Side-chain changes in a minibinder against a thioredoxin-like protein

The target is a thioredoxin-like fold domain-containing protein from a Deltaproteobacteria bacterium.

Target sequence: MGRVKIFTKNRCPRCPAAKEVGKLLEGKGVPVEFYDMETPDGLAEAAFYSIMSTPAILIEDDREKVIAHWMGWVPSLKELEGIIEAFR

Starting binder sequence: SYTQRILDLLDEAVENPGVDYEEILEEAEEALERLLAEDEPDTESVRTMKFLVEALVLLYKKTVRAIVKNGDKGAMQRFGFIYPIFKTQILNQ

Co-folded model of the target and the binder:
Amino acid sequence: MGRVKIFTKNRCPRCPAAKEVGKLLEGKGVPVEFYDMETPDGLAEAAFYSIMSTPAILIEDDREKVIAHWMGWVPSLKELEGIIEAFR
Amino acid sequence: SYTQRILDLLDEAVENPGVDYEEILEEAEEALERLLAEDEPDTESVRTMKFLVEALVLLYKKTVRAIVKNGDKGAMQRFGFIYPIFKTQILNQ
């Protein structure tokens, strides 16, 4: 099973919405990782994935290949679930 | 400053793909040790250097793992593209 990675920072108006979507996905049993770009770990992860805008949301398969991403906006929970289900 | 010295090395490395990033990481670790050995090291310099070293260690480990385990040959090249954002974040610490 793949995982969802969510990247945020301070002074980011749409980041609360991304965190909320991430928590809803966690509640449904989806593995979700939250990265604060103002921490060393979050910055390293963001740099590795070339995160240019926040919030950013990635979906990875279990081989760490990015299969979908959104930079600077938050997709609907339904769209995220649909993609995750297709790659179960 | 200690931080600017390491950033100068990274500036050169992103323009020259033959540079050994492991050597830059070792230089960064040594620079932090020298800073901490000063009598009254600047608190902001210590904080920023610790952040920089930790971020570099984590990024390097993930990049190497991606190359070795997943065949991601583009991992090192992508750092050069994102480096301006990385540098800005370090300098804003």

All structures and outcomes are computed rather than measured, with each effect resting on a structure prediction model's interface score.

1. The change A55H, made in helix 3 of the starting binder, gives a variant that is far inferior by the score. Binder A55 rests against target P40, and with histidine there the model cannot place the binder reliably. The imidazole ring is probably too large for a space that suits a methyl group. The starting design remains the parent sequence, on which further changes are made.

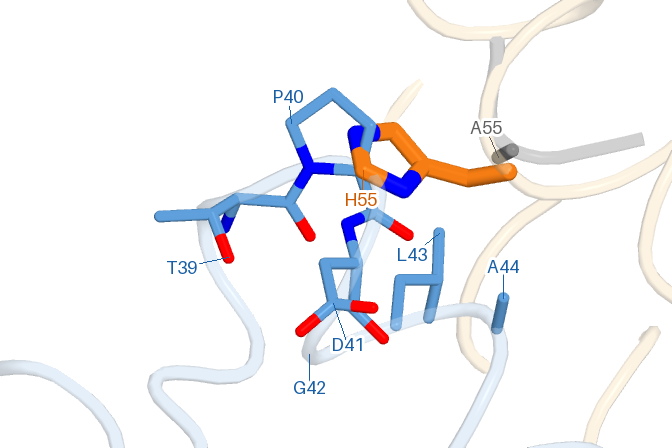
A55H is laid onto the parent pose, with the old side chain in gray, the new one in orange, and target residues including P40, L43 and A44 in blue. Each close-up shows one of several predicted models, with close polar atoms joined by dashes; the description keeps to bonds found in a majority of the models.

2. With L59F/K62E, both in helix 3, predicted affinity decreases sharply, and the variant is discarded. In the parent sequence, L59 lies against target A44, A47 and F48, while K62 meets target F48 and Y49 and forms a salt bridge with target E45. The variant has no dependable binding geometry. Glutamate could repel target E45 and phenylalanine could crowd the target helix, but the two effects cannot be separated.

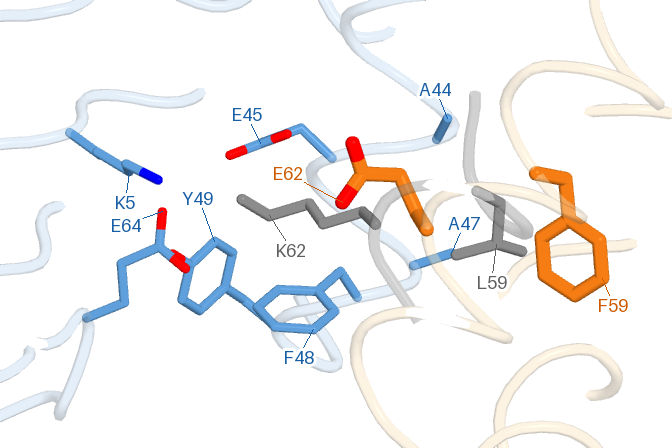
L59F and K62E are shown with target residues including A44, E45, A47, F48 and Y49.

3. The variant E30N/A66S is superior by the score and becomes the parent sequence. Binder position 30, in helix 2, has no persistent contact with the target before or after. At position 66, in helix 3, serine sits against target F48 as alanine did, so a small polar side chain appears acceptable beside this ring. The contacts do not reveal which change brings the gain, or why.

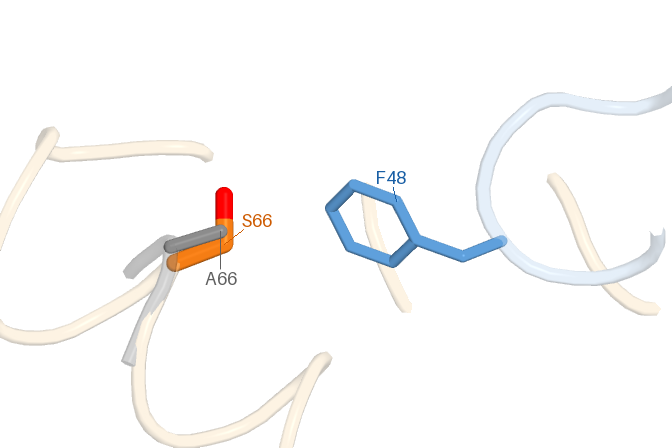
A66S is shown beside target F48.

4. D72F makes the binder much less likely to bind, by the model, and is not kept. Binder D72 lies in a loop and only grazes target F48. Although phenylalanine could in principle stack on that ring, no well-defined complex emerges. The loop may need a small or polar residue to hold its shape, since so slight a contact hardly explains the loss.

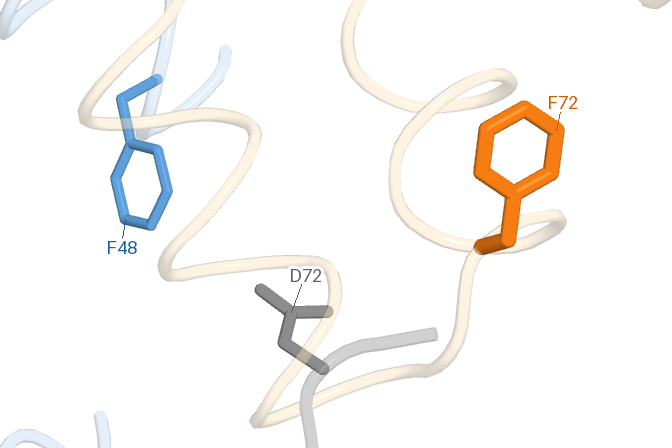
D72F is laid onto the parent pose near target F48.

5. For F86S, in helix 4, predicted affinity decreases greatly. Binder F86 covers target L43, whereas serine makes no lasting contact. The binder also shifts on the target: its K62 moves away from target Y49 and K5, and its N70 loses a hydrogen bond to target E64. The ring therefore seems to be a hydrophobic anchor that helps position helix 3 as well. F86 is retained.

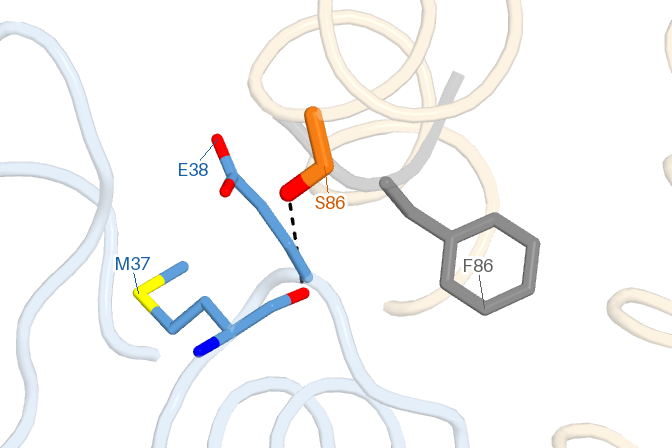
F86S is shown with target M37 and E38, with the parent binder laid onto the variant's pose.

6. The helix 3 pair R65K/N70V is far inferior by the score and is set aside. Lysine preserves the salt bridge from binder position 65 to target E64, but valine cannot replace the hydrogen bond that N70 makes to the same residue. Binder K62 also loses its contact with target Y49. The missing hydrogen bond is a plausible cause, although R65K may contribute.

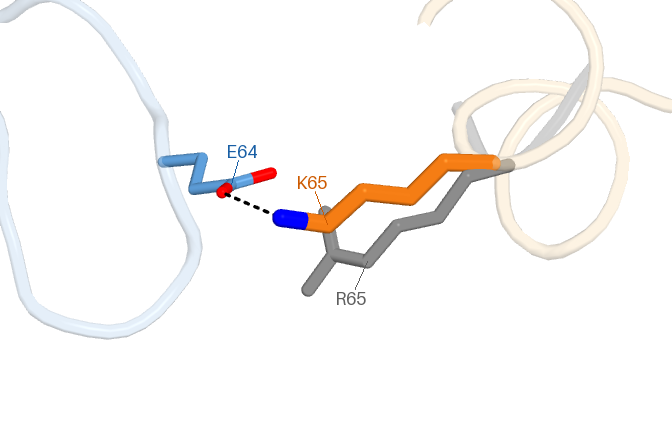
R65K is shown with target E64.

7. The F51Y variant is less likely to bind, by the model, so phenylalanine stays. Binder F51, in helix 3, lies across target E38, T39, P40 and L43. Tyrosine keeps these contacts and adds a hydrogen bond to the backbone of target M37. One reading is that the new bond does not repay the cost of taking a hydroxyl group out of water and fitting it into the interface.

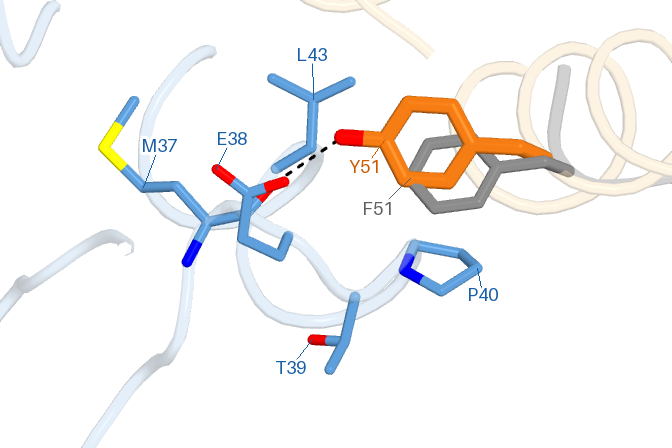
F51Y is shown with target M37, E38, T39, P40 and L43.

8. When E54F/D72I is introduced, predicted affinity decreases steeply, and neither change is carried forward. In the parent sequence, E54 of helix 3 touches target P40 and D72 brushes target F48, but the variant cannot be placed with any certainty. As with D72F, a hydrophobic residue may disturb the loop, though a bulky ring beside target P40 could also be responsible.

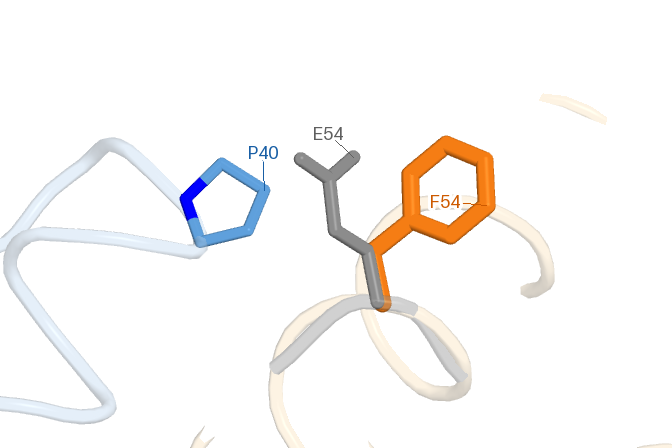
E54F is shown next to target P40.

9. With K69E/I85D, predicted affinity increases, and both changes enter the parent sequence. Binder position 69, in helix 3, has no stable target contact as either lysine or glutamate. In helix 4, I85 lies against target M52, which the shorter aspartate scarcely reaches. That hydrophobic contact thus appears dispensable, but the contacts offer no reason for the improvement.

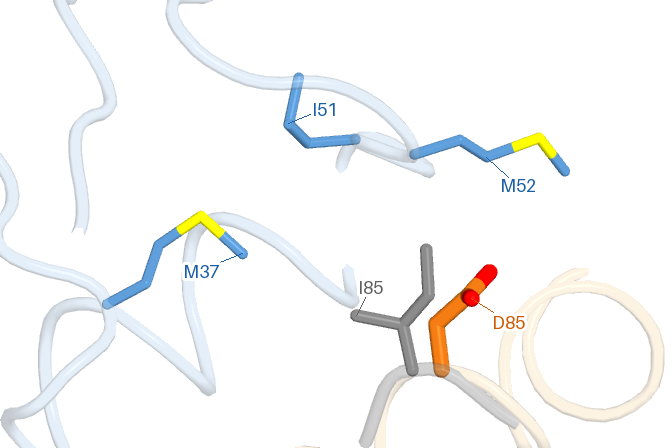
I85D is shown with target M37, I51 and M52.

10. R34E/D85I is inferior by the score, leaving the parent sequence as it is. Isoleucine at binder position 85 restores the contact with target M52, while position 34, in helix 2, has no regular partner on the target in either form. Together with the preceding variant, this suggests that aspartate suits position 85 better than isoleucine, although each comparison includes a second change.

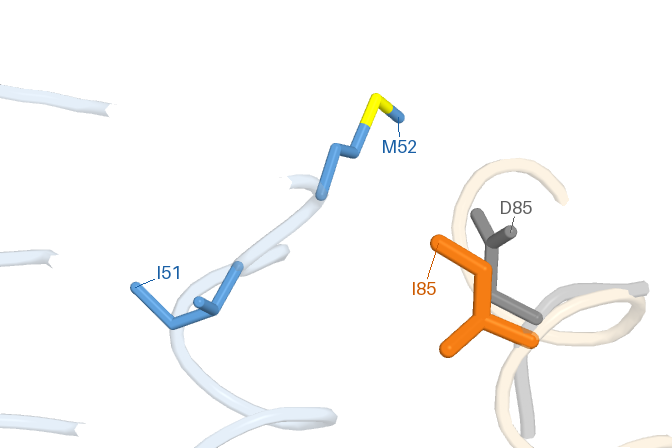
D85I is shown with target I51 and M52.

11. A55V leaves predicted affinity about the same and is not adopted. Valine keeps the contact with target P40 and also reaches target L43 and A44. Nearby, binder L58 regains an earlier contact with target P40, but binder L59 loses target A44 and binder I90 loses target L43. These gains and losses may cancel. The site apparently has room for a small branched side chain, though not for histidine.

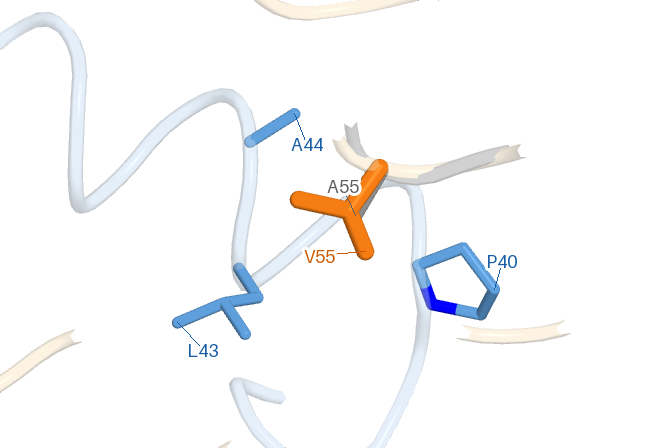
A55V is shown with target P40, L43 and A44.

12. A binder carrying A55E/R78K is far less likely to bind, by the model, and is rejected. In the parent sequence, A55 faces target P40, and R78 of helix 4 only skims target F48 and S50. The variant yields no trustworthy arrangement of the two chains. A longer, charged side chain in the confined space at position 55 is the likelier cause, but R78K is not tested alone.

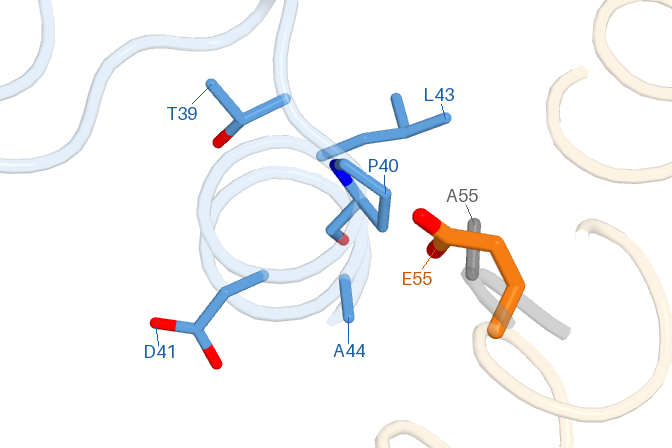
A55E is shown with target T39, P40, D41, L43 and A44.

13. The single change L59Q is inferior by the score. Leucine at this binder position spans target A44, A47 and F48, whereas glutamine holds only the contact with A44. The methyl groups and aromatic ring of this patch offer an amide little opportunity for hydrogen bonding, which probably accounts for the decline. L59 remains in place.

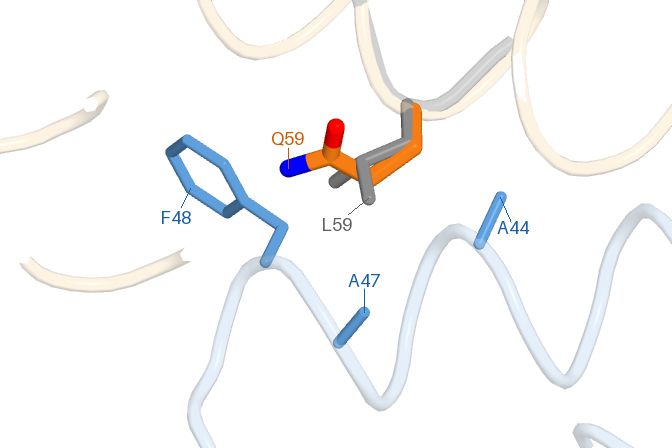
L59Q is shown with target A44, A47 and F48.

14. With E27R, the binder is more likely to bind, by the model, and this variant becomes the parent sequence. Neither side chain at this helix 2 position engages the target consistently, yet the interface adjusts. Binder A55 gains target L43 and binder L58 settles against target P40, while binder R65 loses its salt bridge to target E64 and binder I82 leaves target S50 and M52. The effect is presumably indirect, perhaps through helix packing or a less negative binder approaching an acidic site.

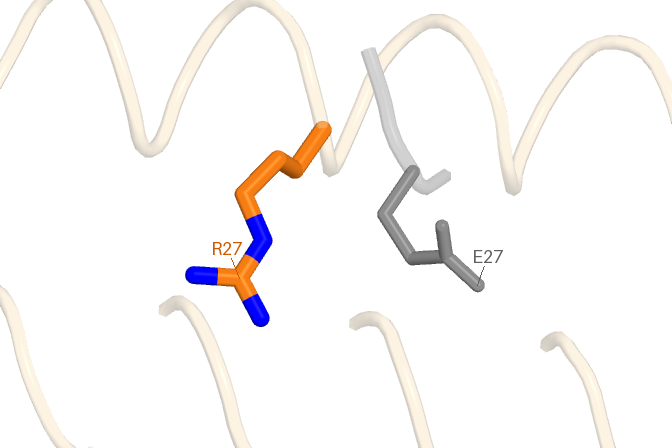
E27R is shown with the parent binder laid onto the variant's pose, and no target residue is near enough to be drawn.

15. N70H is roughly equivalent by the score, and asparagine is kept. Histidine maintains the hydrogen bond to target E64 and adds a contact with target R63, to no evident benefit. Set beside the variant containing N70V, this suggests that the ability to form the hydrogen bond matters more than the exact side chain.

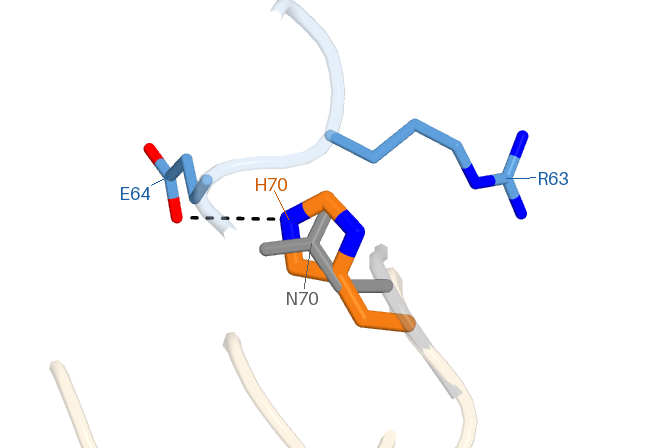
N70H is shown with target R63 and E64.

16. For F51L/K62E, predicted affinity decreases by a wide margin, and the pair is dropped. In the parent sequence, F51 covers target E38, T39, P40 and L43, and K62 now forms salt bridges with target E45 and E64. The model finds no convincing placement for the variant. Glutamate would remove the like-charge pairing of binder K62 with target K5, but would face those acidic residues instead. Loss of the ring at binder position 51 may add to the cost.

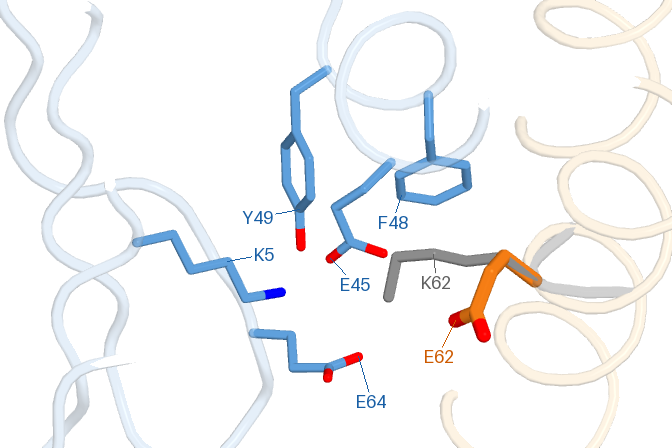
K62E is laid onto the parent pose among target K5, E45, F48, Y49 and E64.

17. The combination A55W/K62D is far inferior by the score and is not retained. Binder A55 fits against target P40 and L43 and binder K62 pairs with target E45 and E64, whereas the variant's binding mode is unresolved. Either change could suffice: tryptophan is larger than the histidine already disfavored at position 55, and aspartate reverses the charge at position 62 while shortening its reach.

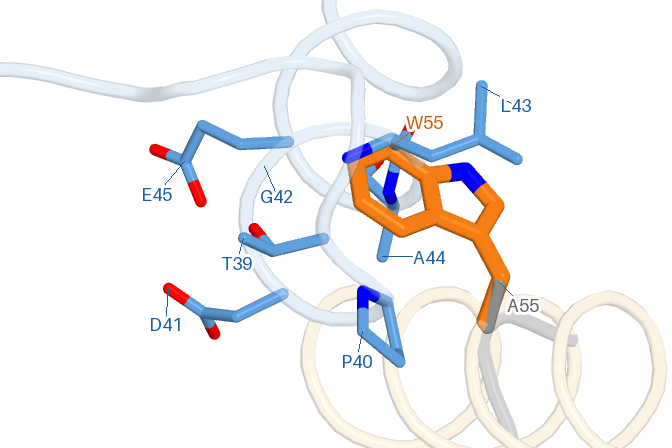
A55W is laid onto the parent pose among target residues including P40, L43 and A44.

18. After E54A, predicted affinity is essentially unchanged, and the parent sequence stands. Alanine touches target P40 just as glutamate does. The contact probably depends on the part of the side chain nearest the backbone, with little contribution from the carboxylate.

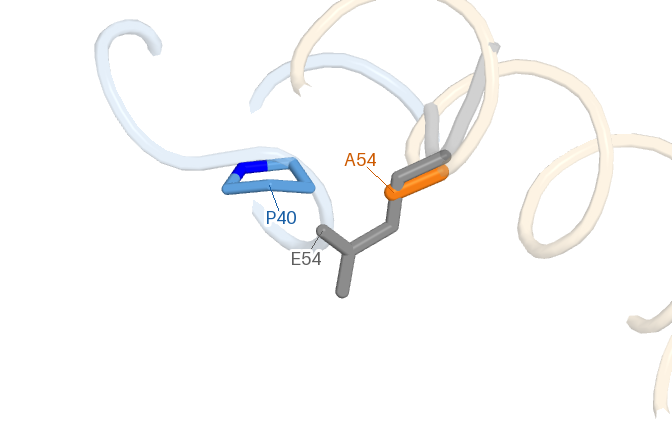
E54A is shown next to target P40.

19. F51L/L59I is much less likely to bind, by the model, and is not taken up. Binder L51 keeps the target neighbors of F51, while I59 holds target A44 and F48 but loses A47. Binder A55 gains target A44 and binder F86 gains target A47, but binder K62 no longer lies against target E45 and Y49 or near target K5. Both changes preserve hydrophobicity, so side-chain shape seems to matter at one or both positions.

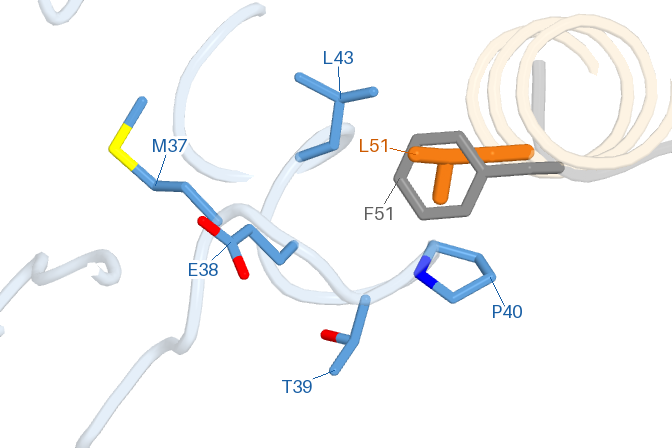
F51L is shown with target M37, E38, T39, P40 and L43.

The best design overall is variant 14, which carries E27R/E30N/A66S/K69E/I85D. It is far superior to the starting design by the score, and its interface is predicted with confidence.

Final binder sequence: SYTQRILDLLDEAVENPGVDYEEILERAENALERLLAEDEPDTESVRTMKFLVEALVLLYKKTVRSIVENGDKGAMQRFGFIYPDFKTQILNQ

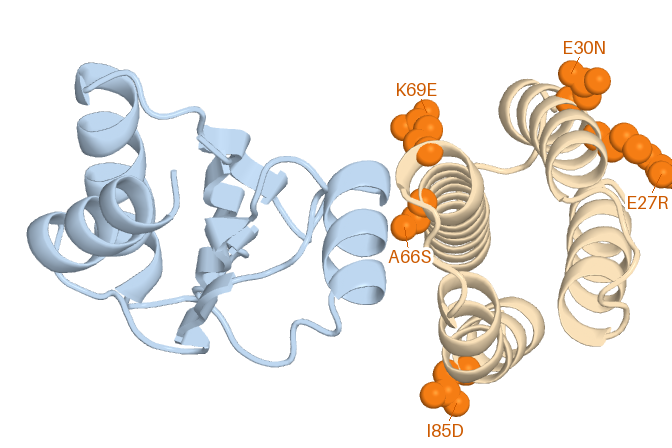
The final complex is shown with the target in pale blue, the binder in pale orange, and the side chains that differ from the start as orange spheres.

The predictions favor a binder that lays helix 3 along the target helix running from P40 to Y49, supported by F86 of helix 4 on target L43. In helix 3 they favor phenylalanine at position 51, over target E38 to P40 and L43, alanine or valine at position 55, against target P40, and leucine at position 59, on target A44, A47 and F48. Binder L58 also lies on target P40 and D41, although it is never varied. Farther along, the preferred pattern is lysine at binder position 62 for target E45 and E64, a small residue such as serine at 66 beside target F48, and asparagine or histidine at 70 to hydrogen bond with target E64. Support for these polar preferences comes mostly from paired changes. Binder position 54 accepts glutamate or alanine.

By the same predictions, the binder should avoid bulk at position 55, added polarity at 51, 59 or 86, and phenylalanine at loop position 72. Paired changes also caution against an acidic residue at 55 or 62, isoleucine at 72, and even conservative hydrophobic replacements at 51 and 59. The improved variants all leave the central residues intact and alter positions at the edge of the interface or away from it, for reasons the contacts do not establish.